Substitutions in a minibinder against Blautia Cmr5

The target is Cmr5, a CRISPR type III-B/RAMP module-associated protein from Blautia.

Target sequence, which may cover a single domain: MKNNEKFQTDVEMVPKALRDQAQTREPEEEAIGLYRKFTTTKQEPVRLAAALRGFFLPEAEDQEKEAYGIYLKSRIRPAVEALIDGDDVEKLEELESLGWLDGKNLDSFIRIARQKQKNAALVWFLHLKKEKNGFKDRDFSL

Starting binder, 66 residues: SDQEAVNILSLAIEEGKSKEEIKEIAREAKEQYGVKSEAVYLLLKAFVGDSDEARRAIKKLAKRNQ

Predicted complex (target, then binder):
């Protein structure tokens, strides 16, 4: 009956809504909450999501951003895969500017983007590969 | 389908095919799969065209997907 569904929905949704309303959504408060989630969660997908959101949040403190960066670098393949899932070329460009996208990983990311049919990311990775090859043999420059 | 053409072109680019080979593969894929995909056009621009236009087109494609 609708009354029973409403009760279960309220049990699931009301704590989230009340937490959102009680918190002002100040950027500093979000940064604190994300870091707490990052450090305490037992679920790797949640830790990854918190790190990706927190790393790009300008209000994250320097030590929090460093911790996020260490984690993201150690988990760079899942991190990039999550960004590919969102077809999030802007964040992918940021990771590339930091030097975190290895040339060997580039081929893997191209295959993942193709497999997931994320065409903006796919085009971006292929364009990046072309730029790396445009002036020298791709692998010979090192 | 459009996605099949994208996949074929992306594989050819990945294999290091020349600009001319990529254009020919794109023509054949267009005929075989009836391709009119913006992504196929953007793949060609990213590989064949200049970098500035390719970057703008990639950003436009990503924005449309968001």
């Amino acid at each position: 009956m609708k009354n029973n569904e409403k009760f279960q929905t309220d049990v699931e949704m009301v704590p989230k809504a009340l937490r959102d309303q009680a918190q002002t959504r100040e950027p500093e408060e979000e940064a604190i909450g994300l870091y707490r989630k990052f450090t305490t969660t037992k679920q790797e997908p949640v830790r990854l999501a918190a790190a990706l959101r927190g790393f790009f949040l300008p209000e994250a403190e320097d030590q929090e951003k460093e911790a996020y960066g260490i984690y993201l670098k150690s988990r760079i393949r899942p991190a990039v895969e999550a960004l590919i899932d969102g077809d999030d070329v802007e964040k992918l460009e940021e990771l590339e500017s930091l030097g975190w996208l290895d040339g060997k990983n580039l081929d893997s990311f191209i295959r993942i983007a193709r497999q997931k049919q994320k065409n903006a990311a796919l085009v971006w990775f292929l364009h990046l590969k072309k730029e790396k090859n445009g002036f020298k043999d791709r692998d010979f420059s090192l | 389908s459009d996605q099949e053409a994208v996949n074929i072109l992306s594989l050819a680019i990945e294999e290091g095919k020349s600009k001319e080979e990529i254009k020919e593969i794109a023509r054949e894929a267009k005929e075989q799969y009836g391709v009119k995909s913006e992504a196929v056009y953007l793949l060609l621009k990213a590989f064949v065209g200049d970098s500035d236009e390719a970057r703008r087109a990639i950003k436009k494609l990503a924005k449309r997907n968001q």

All structures here are computer models, and every effect on binding is predicted from them rather than measured.

Round 1 tries p.Leu11Ile in the binder's first helix, where leucine rests against target Arg114. The predicted effect is neutral, and the starting sequence remains the working design. Isoleucine meets the same arginine, so either branching pattern seems to serve. Elsewhere, binder Ala54 settles against target His127, with no evident benefit.

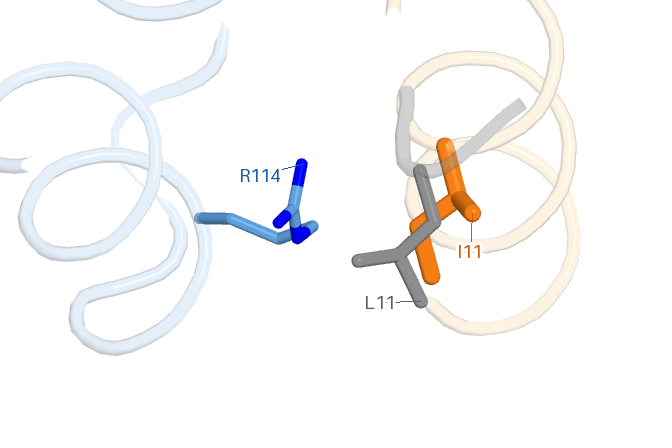
The p.Leu11Ile substitution, with the old side chain in gray, the new one in orange and target Arg114 in blue. Dashes in these pictures mark polar contacts in a single prediction; only those that persist from model to model count as bonds in the text.

Round 2 shortens an acid on the same helix with p.Glu14Asp. The glutamate forms a salt bridge with target Arg114 while lying near the like charge of target Asp107. The predicted effect is negative, so Glu14 stays. Aspartate keeps both relationships, adds a salt bridge to target Lys129 and touches target Leu126, while binder Ala54 again meets target His127. These gains do not explain the result, though the shorter side chain may hold its charge in a poorer position.

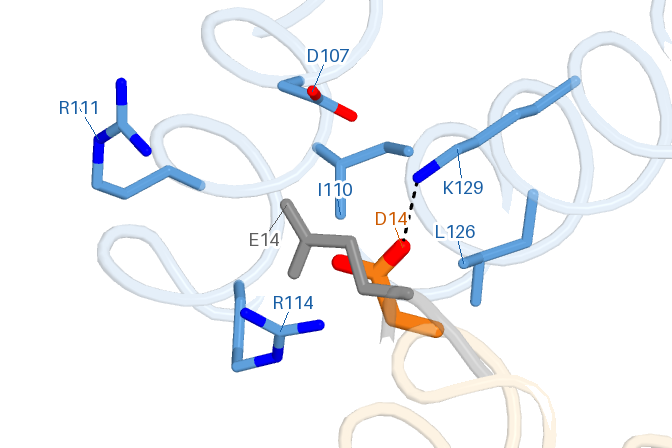
The p.Glu14Asp site among target Asp107, Arg114, Leu126 and Lys129.

Round 3 makes p.Ala54Arg in the binder's fourth helix, where alanine only grazes target His127. The predicted effect is positive, and Arg54 joins the working design. Arginine lies against His127 and hydrogen-bonds to it, although a backbone hydrogen bond between binder Phe47 and target Lys130 is lost. The long side chain probably helps by reaching a partner that a methyl group can hardly engage.

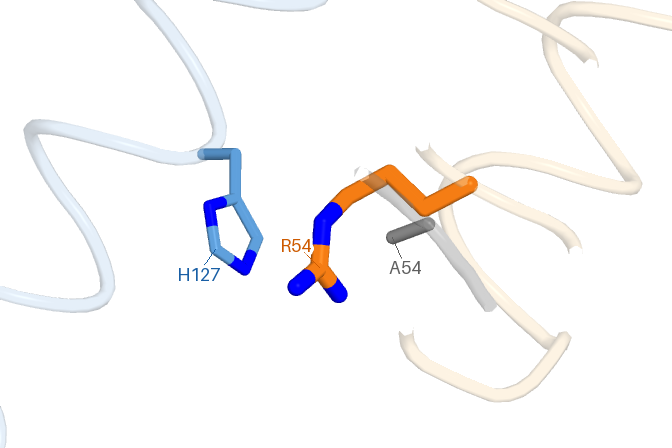
The p.Ala54Arg site beside target His127.

Round 4 removes a hydroxyl from the first helix with p.Ser10Ala. The serine hydrogen-bonds to target Arg114 and contacts target Leu122. Here the predicted effect is negative, and serine is retained. Alanine still touches Leu122 but cannot bond to the arginine, which points to that hydrogen bond as the useful part of Ser10.

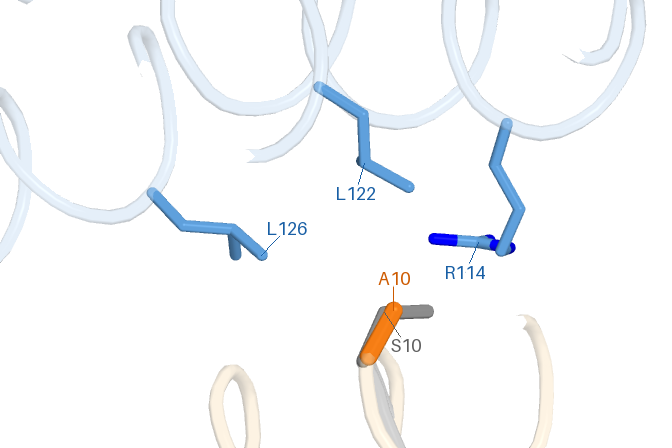
The p.Ser10Ala site with target Arg114, Leu122 and Leu126.

Round 5 reverses a charge with p.Glu14Arg. In the working design, the glutamate pairs with target Arg114, sits near target Asp107 and leans on target Leu126. The predicted effect is strongly negative, and the substitution is dropped. The binder can no longer be placed reliably on the target, so there are no new contacts to interpret. A plausible cause is that attraction to Arg114 becomes repulsion, outweighing any relief near Asp107.

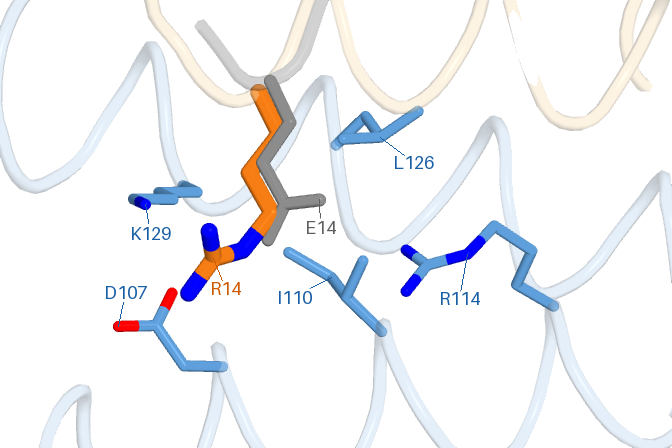
The p.Glu14Arg site with target Asp107, Arg114, Leu126 and Lys129.

Round 6 puts p.Gln3Lys near the start of the first helix, where glutamine touches target Gln117 and hydrogen-bonds to target Asn119. The prediction is essentially unchanged, and Gln3 stays. Lysine keeps the Gln117 contact without the hydrogen bond, and binder Glu14 gains a salt bridge to target Lys129. These changes may cancel, or both may matter little.

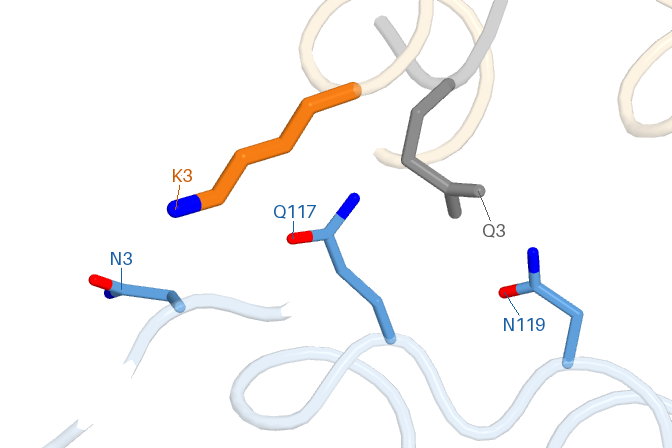
The p.Gln3Lys site near target Asn3, Gln117 and Asn119.

Round 7 tests p.Arg54Glu, replacing the arginine that lies against target His127 and hydrogen-bonds to it. The substitution has a negative predicted effect and is set aside. Glutamate preserves both interactions and even adds a salt bridge to target Lys130, so the contacts alone do not account for the loss. Arginine's longer reach and flat guanidinium group may simply fit the histidine ring better.

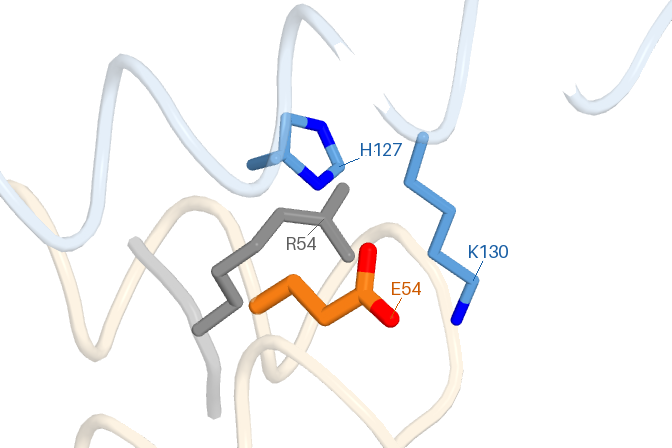
The p.Arg54Glu site with target His127 and Lys130.

Round 8 introduces p.Asn65Ser at the end of the fourth helix, where asparagine touches target Asp87 and hydrogen-bonds to it. The effect is predicted to be positive, and Ser65 is carried forward alongside Arg54. Serine makes the same kinds of contact, leaving no obvious explanation. Perhaps its compact side chain bonds to the carboxylate with less strain or less loss of freedom.

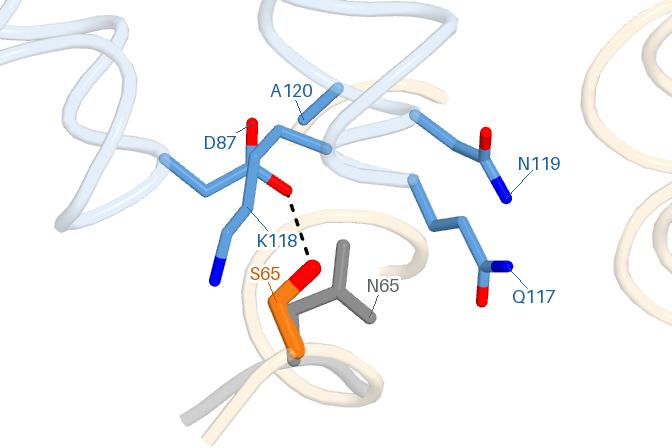
The p.Asn65Ser site with target Asp87, Asn119 and Ala120.

Round 9 applies p.Gln3Val to the glutamine that meets target Gln117 and bonds to target Asn119. No appreciable effect is predicted, and the working design keeps glutamine. Valine touches Gln117 but has no polar side-chain group for Asn119, suggesting that this hydrogen bond is dispensable.

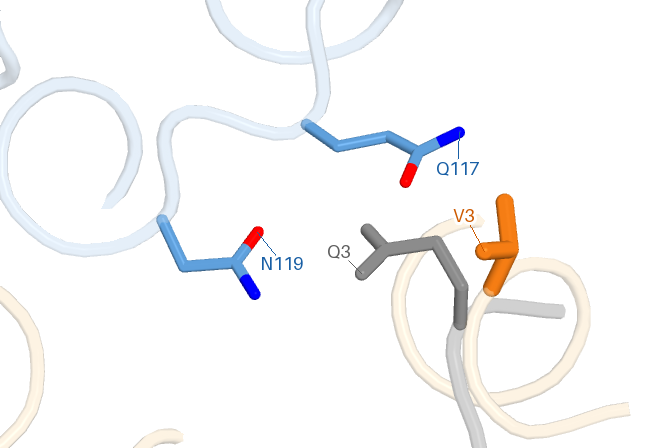
The p.Gln3Val site beside target Gln117 and Asn119.

Round 10 moves to the binder's second helix with p.Lys30Leu, at a lysine that has no consistent contact with the target. Its predicted effect is neutral, and it is not adopted. Leucine finds no partner either, which is probably why trading a charge for a hydrophobic group matters so little.

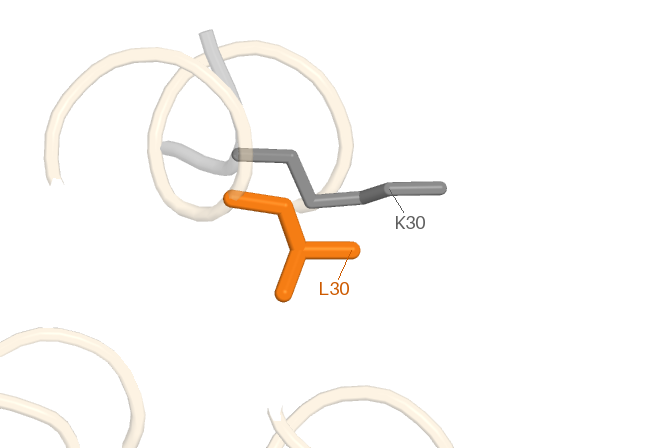
The p.Lys30Leu site, with no target residue close enough to show.

Round 11 repeats p.Leu11Ile, now with Arg54 and Ser65 in the binder and the leucine still against target Arg114. The predicted effect is again neutral, and Leu11 remains. Isoleucine maintains the contact, supporting the view that these two aliphatic shapes are interchangeable here.

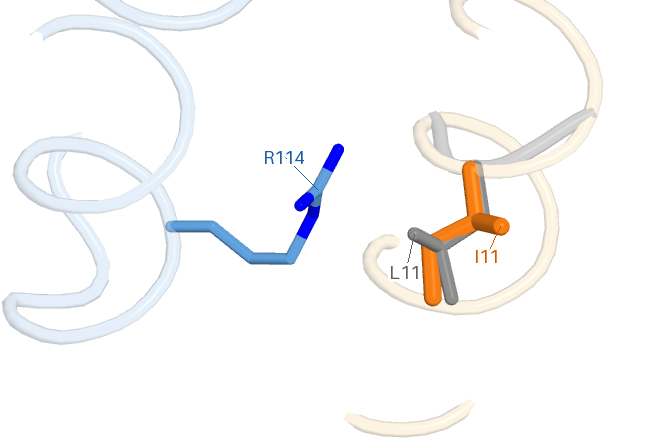
The p.Leu11Ile site next to target Arg114.

Round 12 makes p.Phe47Glu in the third helix, where the aromatic ring rests on target Lys130. This has a positive predicted effect, and Glu47 enters the working design. A salt bridge to Lys130 replaces the ring's contact. The likely reason for the gain is that a carboxylate complements the lysine's charged tip better than a nonpolar ring does.

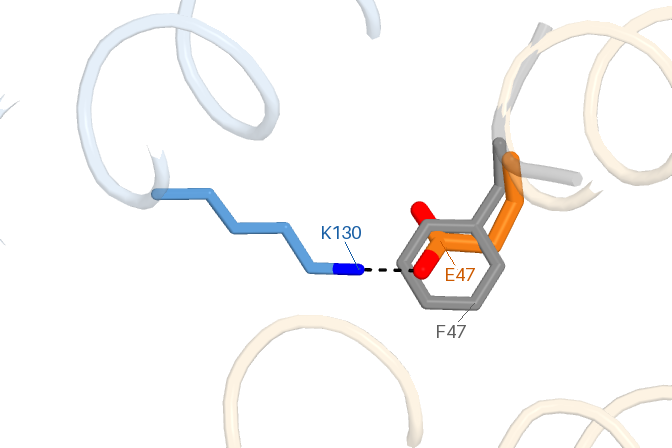
The p.Phe47Glu site beside target Lys130.

Round 13 tries p.Arg54Gln, at the arginine that still contacts and hydrogen-bonds to target His127. A large negative effect is predicted, so Arg54 is kept. Glutamine touches the histidine but makes no hydrogen bond to it. Binder Ala46 picks up a contact with target Val123 and a backbone hydrogen bond with His127, without making up the difference. The lost side-chain bond may contribute, but glutamate kept such a bond and also fell short, so arginine's length, shape or positive charge probably matters too.

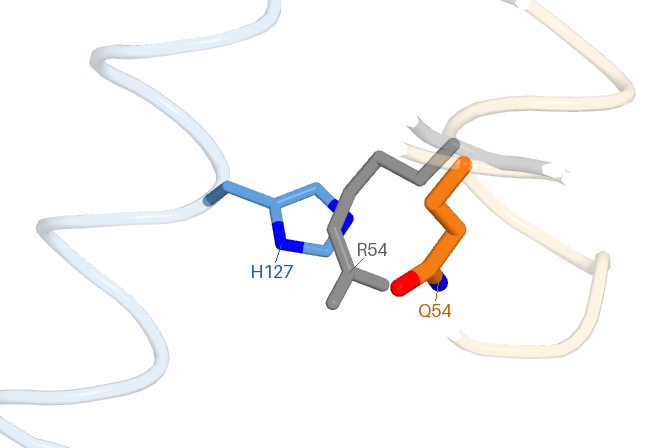
The p.Arg54Gln site next to target His127.

Round 14 enlarges a fourth-helix residue with p.Ala62Asn, where alanine only brushes target Asp87 and Ala120. The predicted effect is negative, and alanine stays. Asparagine remains in marginal contact with those residues and with target Asp88. Such faint contacts offer little explanation, though there may be a cost to confining a larger polar group without giving it a hydrogen bond.

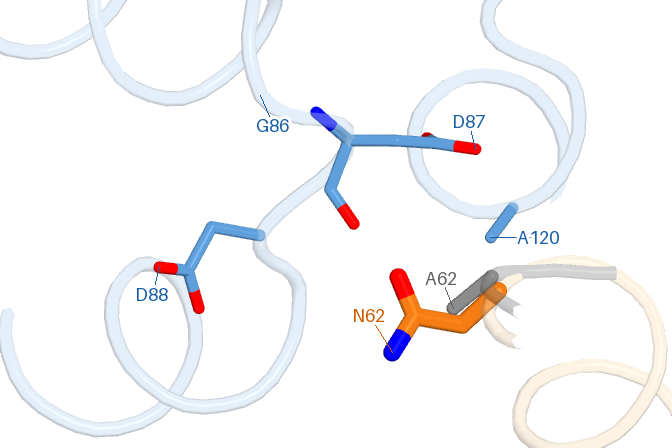
The p.Ala62Asn site among target Gly86, Asp87, Asp88 and Ala120.

Round 15 trims a second-helix side chain with p.Ile22Ala, at a position with no stable target contact. The prediction hardly moves, and Ile22 is retained. Alanine is likewise off the interface, which may explain the indifference but does not show whether the binder's own fold would be as stable.

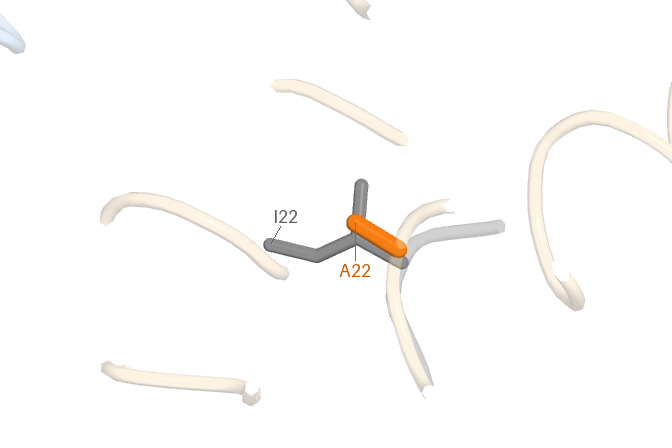
The p.Ile22Ala site, with no target residue near enough to draw.

Round 16 lengthens an acid in the fourth helix with p.Asp52Glu. The aspartate has no regular partner on the target. The predicted effect is neutral, leaving Asp52 in place. Glutamate carries the same charge, and its extra methylene apparently brings nothing within reach.

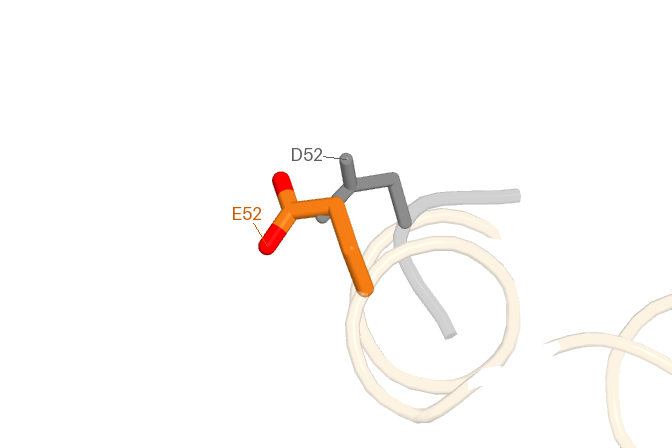
The p.Asp52Glu site, with no target residue close enough to appear.

Round 17 tests p.Gln3Ser, shrinking the residue that contacts target Gln117 and hydrogen-bonds to target Asn119. The predicted effect is negligible, and Gln3 stays. Serine loses the bond and only skims Gln117. Together with lysine and valine, it suggests that position 3 contributes little despite its contacts.

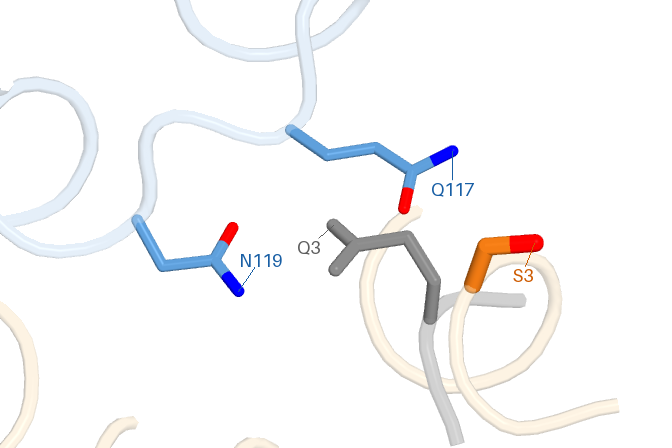
The p.Gln3Ser site near target Gln117 and Asn119.

The best design overall combines p.Phe47Glu, p.Ala54Arg and p.Asn65Ser. Relative to the start, their joint predicted effect is strongly positive, and the interface is modelled with confidence.

Final binder: SDQEAVNILSLAIEEGKSKEEIKEIAREAKEQYGVKSEAVYLLLKAEVGDSDERRRAIKKLAKRSQ

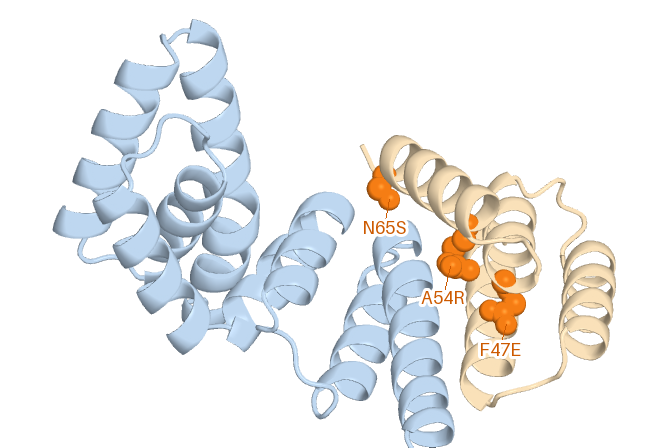
The whole final complex, with the target in pale blue, the binder in pale orange and the side chains from p.Phe47Glu, p.Ala54Arg and p.Asn65Ser as orange spheres.

The predictions favor a binder whose first helix surrounds target Arg114, with a serine hydroxyl at position 10, glutamate at 14 and either leucine or isoleucine at 11. Further along the binder, they favor glutamate at 47 for target Lys130, arginine at 54 for target His127 and a small hydrogen-bonding serine at 65 for target Asp87.

The modelled interface also has a largely nonpolar part. Binder Ile13 meets target Leu126, binder Leu43 meets target Val123, binder Ile58 lies against target Val89, Ala120, Val123 and Trp124, and binder Leu61 covers target Asn119, Ala120 and Val123. Aliphatic side chains appear to suit these positions, but none has been varied, nor has binder Asn7, which rests on target Arg114.

The predictions argue against removing the hydroxyl at binder position 10, using aspartate or especially arginine at 14, using glutamate or especially glutamine at 54, and enlarging Ala62 to asparagine. Positions 3, 22, 30 and 52 are indifferent to the substitutions tried. An added salt bridge is not enough reason to keep a substitution: it accompanies a predicted gain at position 47, but predicted losses at 14 and 54.